Variants of a minibinder against the HDG12 START domain

The starting design was a 77-residue minibinder modelled with its second and third helices against the START domain of the Arabidopsis thaliana homeobox-leucine zipper protein HDG12.

Target sequence: SEMDKSLMTNIAVTAMEELLRLLQTNEPLWIKTDGCRDVLNLENYENMFTRSSTSGGKKNNLGMEASRSSGVVFTNAITLVDMLMNSVKLTELFPSIVASSKTLAVISSGLRGNHGDALHLMIEELQVLSPLVTTREFCVLRYCQQIEHGTWAIVNVSYEFPQFISQSRSYRFPSGCLIQDMSNGYSKVTWVEHGEFEEQEPIHEMFKDIVHKGLAFGAERWIATLQRMCERFTN

Starting binder sequence: MKYAKEVEEVKKDLRELYKYAQENVDKEGGWEIIKKEHQKLIMKLKDVLAKVDDKDVRKEIKALFKKVYEFLVLDFN

In silico complex, binder last:
Amino acid sequence: SEMDKSLMTNIAVTAMEELLRLLQTNEPLWIKTDGCRDVLNLENYENMFTRSSTSGGKKNNLGMEASRSSGVVFTNAITLVDMLMNSVKLTELFPSIVASSKTLAVISSGLRGNHGDALHLMIEELQVLSPLVTTREFCVLRYCQQIEHGTWAIVNVSYEFPQFISQSRSYRFPSGCLIQDMSNGYSKVTWVEHGEFEEQEPIHEMFKDIVHKGLAFGAERWIATLQRMCERFTN
Amino acid sequence: MKYAKEVEEVKKDLRELYKYAQENVDKEGGWEIIKKEHQKLIMKLKDVLAKVDDKDVRKEIKALFKKVYEFLVLDFN
Repeated sequence: SEMDKSLMTNIAVTAMEELLRLLQTNEPLWIKTDGCRDVLNLENYENMFTRSSTSGGKKNNLGMEASRSSGVVFTNAITLVDMLMNSVKLTELFPSIVASSKTLAVISSGLRGNHGDALHLMIEELQVLSPLVTTREFCVLRYCQQIEHGTWAIVNVSYEFPQFISQSRSYRFPSGCLIQDMSNGYSKVTWVEHGEFEEQEPIHEMFKDIVHKGLAFGAERWIATLQRMCERFTN
Repeated sequence: MKYAKEVEEVKKDLRELYKYAQENVDKEGGWEIIKKEHQKLIMKLKDVLAKVDDKDVRKEIKALFKKVYEFLVLDFN
């Protein structure tokens, strides 16, 4: 309905605002680790983003995972946006991460061959290529916005509705990327993954640290895969 | 020792898989073989860890596991 569409748009716009702050704010919000990833300073985050603390969910046994990573990708920004906003291309681009991706609805389509203000409702299943880690299924709003000439952002945020709420033991806070065209055929991509996940079964001890530090479902894996797969498609 | 042998076997297999992957990832069927062999290494380490009680040996096995994991997820794909 038009009311549902308006609600989804408001959620997506609010999520984009939070994502952009996460993408563009540095210390003390993000703490550097060994490797190519940043982890979230939770105290600083809670001071900056009081809205996420009012979600109303129980905090028992929910683990927060947050990470940020950046890299240069050997593809221009328009091409990247097209691939990331297309569920078939997304699955081909991230076969080790995205087990399935399905568009449930197109709430708003981009016009004139760009994805500005495109808004999709998606069901996606994310994986680690191991039977020792349970896949994670999300119903998300995916929203694309042109920030300025040559700069694009894509946000994903969980969307709960009556038919799907019983499966929402995992919640994806505003997550996604900023894509900055470098005018040489390449793009600088900064990625944030942020969410809370209830563990229905204990994670195997070999994977516990990996999952909780964001090395399984985190931004560094998204960036590394994107870089490698874009290089393969151009060669 | 039994676990020492199994740990050294995993290290050898990882080196061989790395070499195979460098030569074959872009070839038809190469990726599928790499994924399958990688999962075998993960499962071998799971089985070794289940047999070991020594805290320092368990730490070494978990460190090797991290290298195996990062090979496929961060360093290679």

Binder Ile42, Leu49, Phe65 and Tyr69 covered a hydrophobic patch formed by target Met206, Phe207, Ile210 and Leu215. Helix 2 also lay along the target loop from Leu129 to Leu132, while helix 3 ended near target Arg228. All structures and binding effects were computed, so experiments might show otherwise. Each variant was compared with the baseline, the best design up to that point.

1. Arginine was put in place of Glu70, a helix 3 residue without a stable target contact. The predicted verdict on binding was no appreciable change, and the baseline stood. Arg70 also found no lasting partner, which probably explained why charge reversal mattered little.

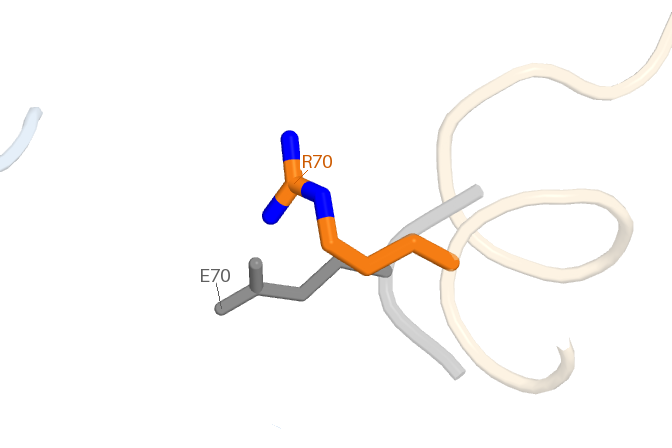
Arginine in place of Glu70, with the old side chain gray and the new orange; target residues, blue in close-ups, are too distant to appear here. Dashes in these pictures mark polar contacts in a single prediction; the text follows the consensus of the predictions, so the two can differ.

2. Arginine was put in place of Leu49, which rested against target Glu205 and Met206 from helix 2. Under this variant, interaction was predicted to be strongly disfavoured. No reliable pose emerged; a charged group may have been poorly tolerated against the target methionine.

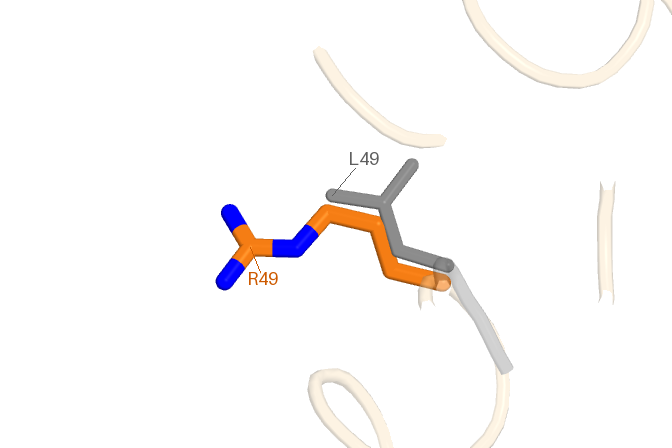
Arginine in place of Leu49, with the old binder overlaid on the new pose and no target residue near enough to draw.

3. Valine was put in place of Tyr69, which touched target Phe207, Ile210 and Leu215 from helix 3 and hydrogen-bonded to the Leu215 backbone. Modelled engagement of the target waned. Val69 retained the first two contacts but lost both interactions with Leu215, suggesting that it was too short.

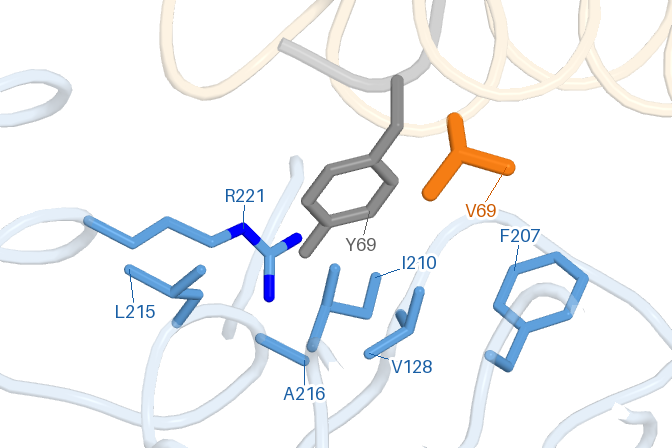
Valine in place of Tyr69, with target Phe207, Ile210 and Leu215.

4. This variant had tyrosine in place of Lys46, methionine in place of Leu49 and valine in place of Phe65. All three original residues bordered target Met206. The combination was judged neutral for predicted binding and was not retained. Tyr46 kept the lysine's contacts with target Leu132, His204 and Met206, whereas Met49 lost target Glu205 and Val65 lost target Ile210. New contacts from binder His38 and Lys66 may have compensated.

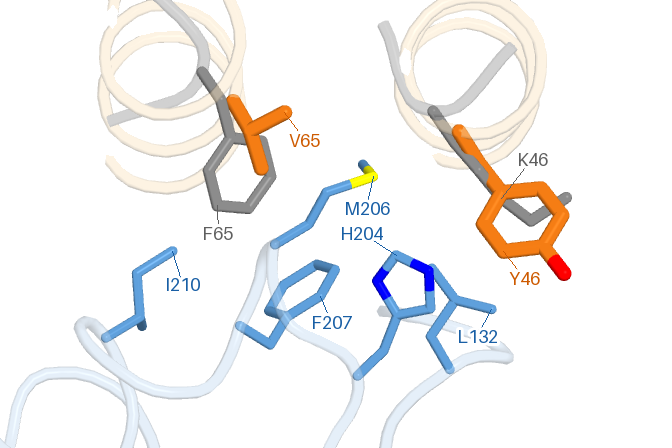
Tyrosine in place of Lys46 and valine in place of Phe65, with target Leu132, His204, Met206, Phe207 and Ile210.

5. Methionine in place of Tyr69 accompanied glutamine in place of Phe76 and aspartate in place of Asn77. The tyrosine lay on the hydrophobic patch, while both tail residues grazed target Arg228 and Arg232. The computed verdict was that binding worsened. Without a dependable pose, the contacts could not explain the decline.

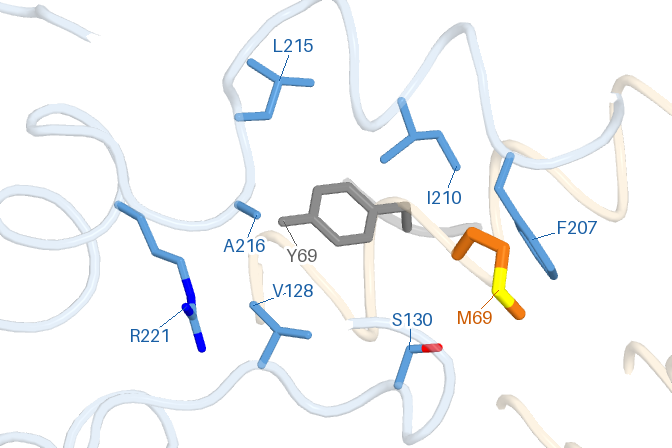
Methionine in place of Tyr69, with target Val128, Phe207, Ile210 and Leu215.

6. Glutamine alone was put in place of Phe76, which only brushed target Arg228 and Arg232. Interaction was predicted to be favoured, and this variant became the baseline. Gln76 lay against target Arg228 and hydrogen-bonded to it, so an amide probably suited this polar surface better than a phenyl ring.

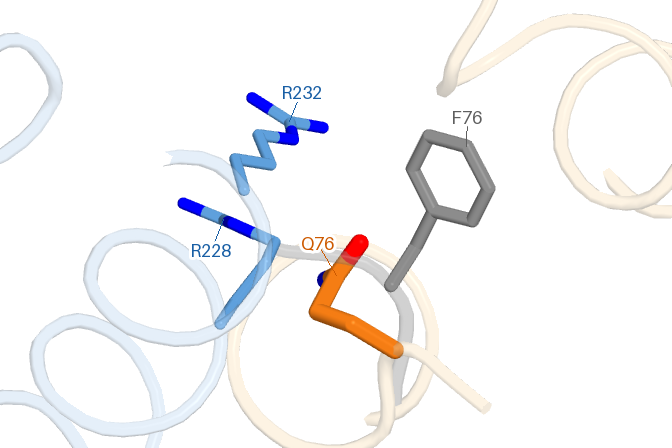
Glutamine in place of Phe76, with target Arg228 and Arg232.

7. Tyrosine was put in place of Gln39, which skimmed target Leu129 and Pro131 from helix 2. Predicted engagement intensified, and the mutation was carried forward. Tyr39 packed along target Leu129, Ser130 and Pro131, its ring apparently offering the loop a broader surface. Binder His38 also gained a hydrogen bond to that loop's backbone.

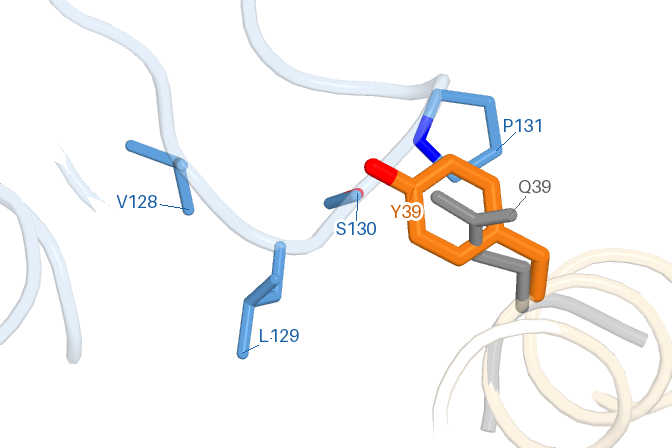
Tyrosine in place of Gln39, with target Val128, Leu129, Ser130 and Pro131.

8. Lysine was put in place of Arg58, which formed a salt bridge from helix 3 to target Glu205. This counted as a slight loss for predicted binding, and the baseline stood. Lys58 preserved the bridge, so the contacts offered no clear explanation.

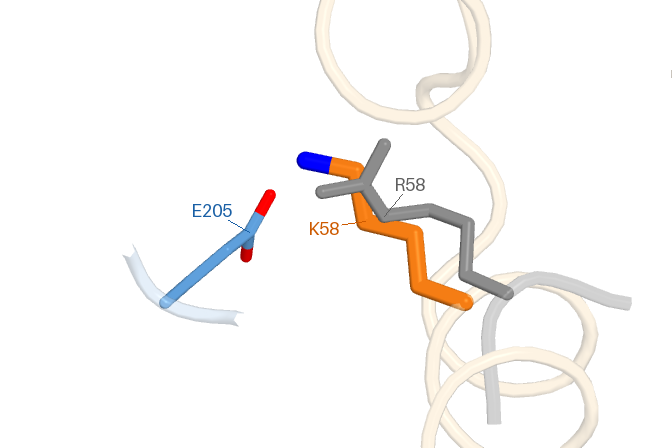
Lysine in place of Arg58, with target Glu205.

9. This variant combined aspartate in place of Ala50 on helix 2 with lysine in place of Arg58 and asparagine in place of Asp75 on helix 3. Only Arg58 had held a steady partner, target Glu205. The predicted verdict was greatly improved binding, and all three mutations entered the baseline. Asp50 hydrogen-bonded to target His204 despite the nearby negative Glu205, Lys58 kept the bridge, and Asn75 packed against and hydrogen-bonded to target Arg228. The new hydrogen bonds plausibly helped, although neither was tested separately.

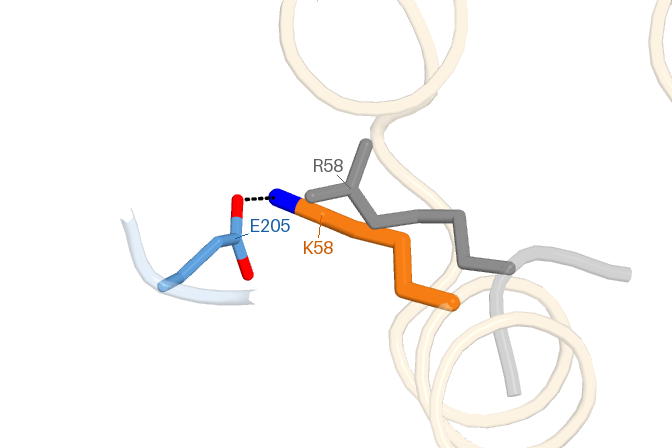
Lysine in place of Arg58, shown beside target Glu205.

10. Leucine in place of Met43 accompanied aspartate in place of Asn75 and lysine in place of Gln76. The replaced residues had touched target Leu132, Arg228 and Ser96, respectively. Under this variant, modelled interaction was heavily disfavoured. Leu43 shifted to target Pro131, Asp75 scarcely reached target Arg228, and Lys76 paired with target Glu220 but approached the positive Arg37. Lost hydrogen bonds and repulsion may both have contributed.

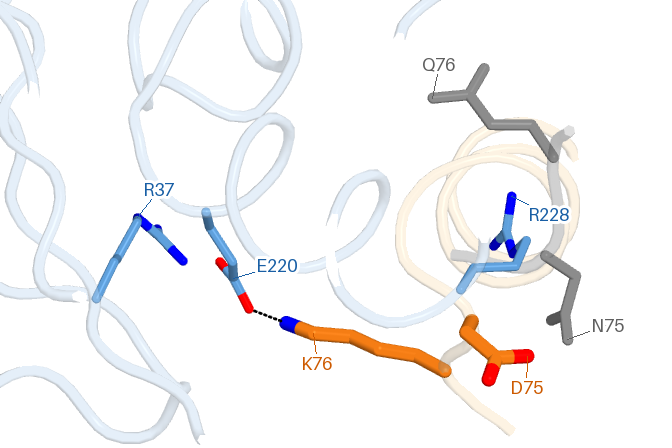
Lysine in place of Gln76 and aspartate in place of Asn75, with target Arg37, Glu220 and Arg228 and the old binder overlaid on the new pose.

11. Alanine was put in place of the terminal Asn77, which hydrogen-bonded to target Ser96 through its backbone and to target Arg232 through its side chain. Predicted engagement persisted essentially unchanged, and asparagine was retained. Ala77 kept the backbone bonds, suggesting that the side chain was dispensable.

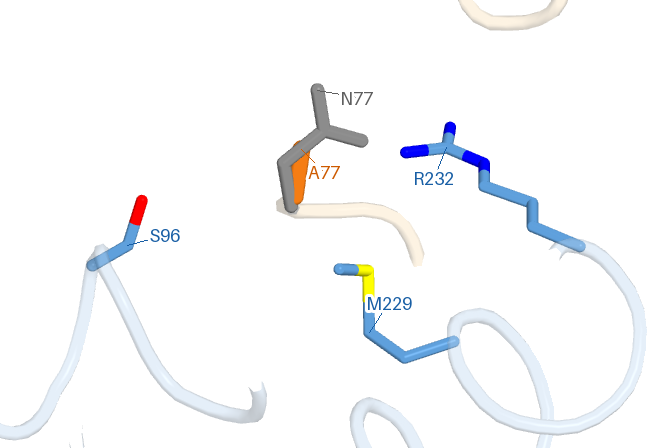
Alanine in place of Asn77, with target Ser96, Met229 and Arg232.

12. Phenylalanine was put in place of Tyr69, which now contacted target Leu129, Phe207, Ile210 and Leu215. The mutation rated as a narrow loss for computed binding. Phe69 gained target Val128 but lost both leucines. The hydroxyl may have helped seat the ring, although it made no hydrogen bond to the target in this baseline.

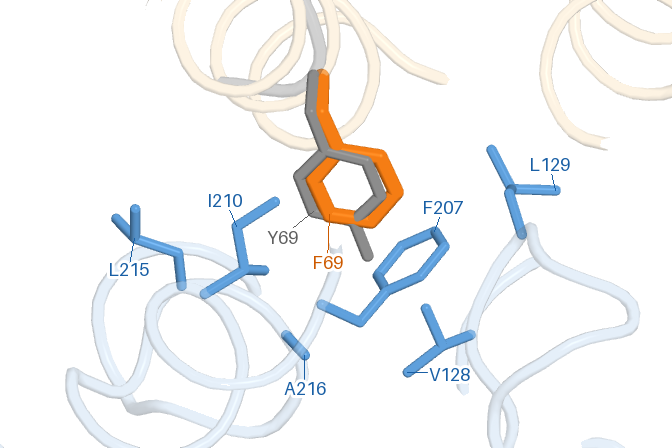
Phenylalanine in place of Tyr69, with target Val128, Leu129, Phe207, Ile210 and Leu215.

13. Helix 3 received asparagine in place of Phe65, methionine in place of Lys66 and tryptophan in place of Tyr69. All three had touched target Ile210, and Lys66 had formed a salt bridge with target Asp209. The modelled verdict was poorer binding. Trp69 made broad contact, but Met66 could not form the bridge and Asn65 reached only target Met206. These losses may have outweighed any benefit of the larger ring.

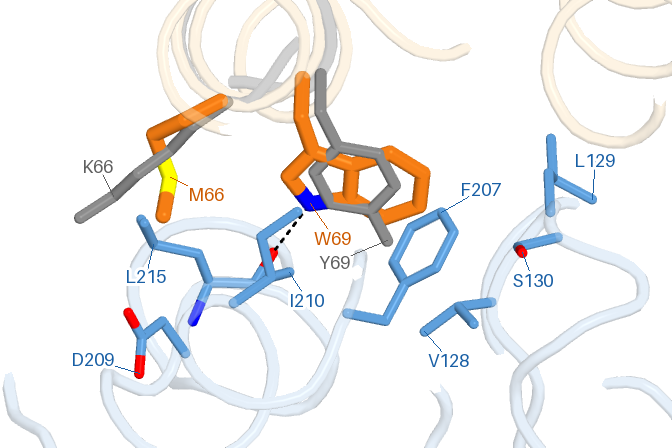
Tryptophan in place of Tyr69 and methionine in place of Lys66, with target Phe207, Asp209, Ile210 and Leu215.

14. Glutamate was put in place of Gln76, which by then rested on target Ser96. Interaction was predicted to be largely unaffected, and glutamine stayed. Glu76 kept that contact and added a salt bridge to target Arg221, perhaps offset by hydrogen bonds lost from binder Asn77.

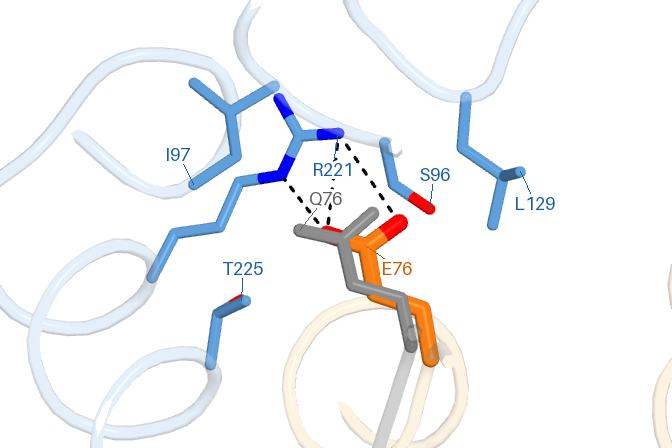
Glutamate in place of Gln76, with target Ser96, Arg221 and Thr225.

15. Leucine was put in place of Lys46, which lay against target Leu132 and His204 from helix 2. Computed engagement waned sharply. Leu46 kept both contacts and added target Met206, so local packing did not explain the decline. Binder His38 lost its hydrogen bond and Ile42 lost some packing, hinting that the helix sat less well.

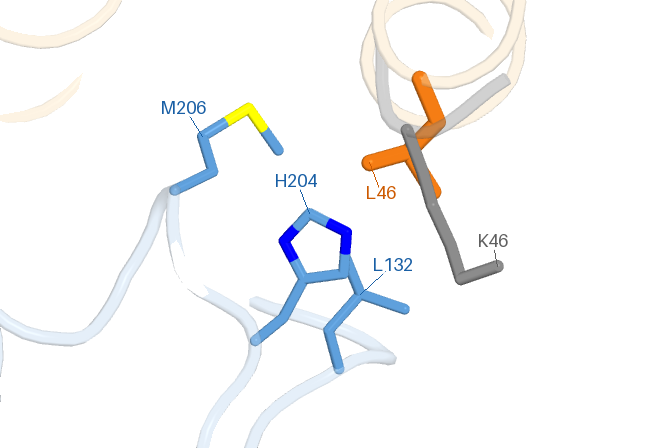
Leucine in place of Lys46, with target Leu132, His204 and Met206.

16. Arginine was again put in place of Leu49, which now touched target His204 and Met206. It amounted to a heavy loss for predicted binding. As in variant 2, no trustworthy pose was obtained, consistent with a preference for a nonpolar residue here.

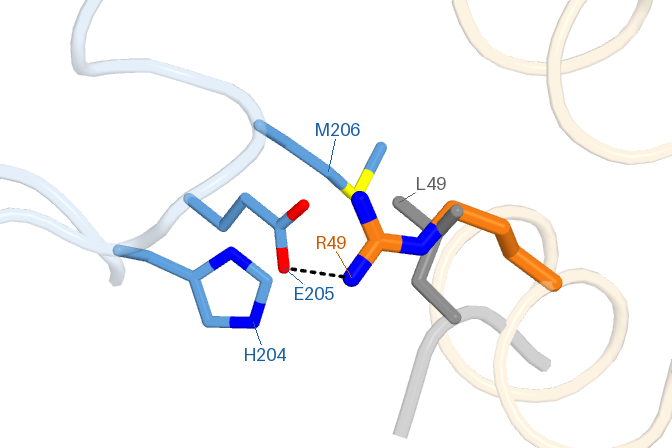
Arginine in place of Leu49, with target His204, Glu205 and Met206.

17. Leucine was put in place of Phe65, which covered target Met206, Phe207 and Ile210. Under this variant, interaction was predicted to be strongly disfavoured. The binder adopted a different pose in which Leu65 had no persistent target contact. The ring may have stabilised the original pose, although valine had been tolerated alongside other mutations in variant 4.

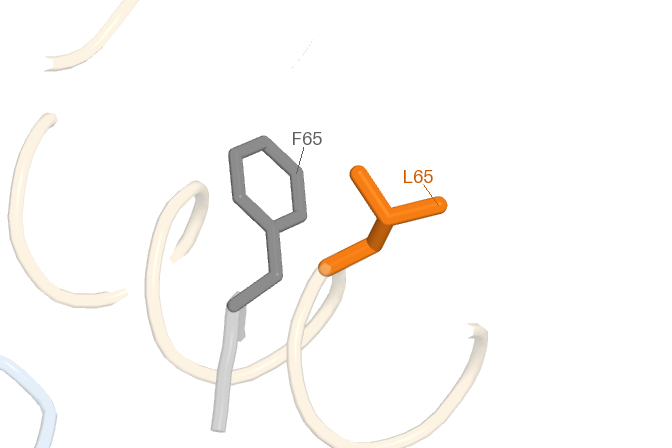
Leucine in place of Phe65, with the old binder overlaid on the new pose and no target residue near enough to draw.

The best design was variant 9, which had a confidently modelled interface and ranked far above the start in predicted binding. Its mutated residues were Tyr39, Asp50, Lys58, Asn75 and Gln76.

Final binder sequence: MKYAKEVEEVKKDLRELYKYAQENVDKEGGWEIIKKEHYKLIMKLKDVLDKVDDKDVKKEIKALFKKVYEFLVLNQN

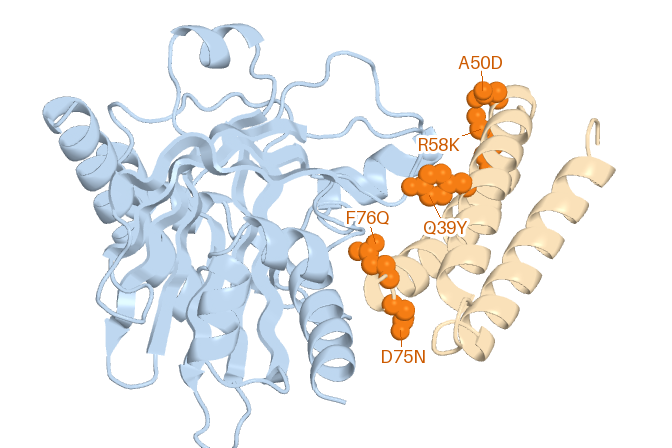
The final complex, with the target pale blue, the binder pale orange and side chains that differ from the start as orange spheres.

Overall, the predictions favoured a binder that covered target Met206, Phe207, Ile210 and Leu215 with nonpolar Ile42 and Leu49 and aromatic Phe65 and Tyr69. They also preferred tyrosine at binder position 39, against the target loop, and lysine over leucine at position 46. At the edges, the favoured design placed lysines opposite target Glu205 and Asp209, hydrogen-bonding groups at positions 50 and 75 opposite target His204 and Arg228, and glutamine at position 76, where glutamate served about equally. Binder positions 70 and 77 tolerated the single mutations tried. The predictions argued against arginine at binder position 49, leucine at 46 or 65, and a short side chain at 69.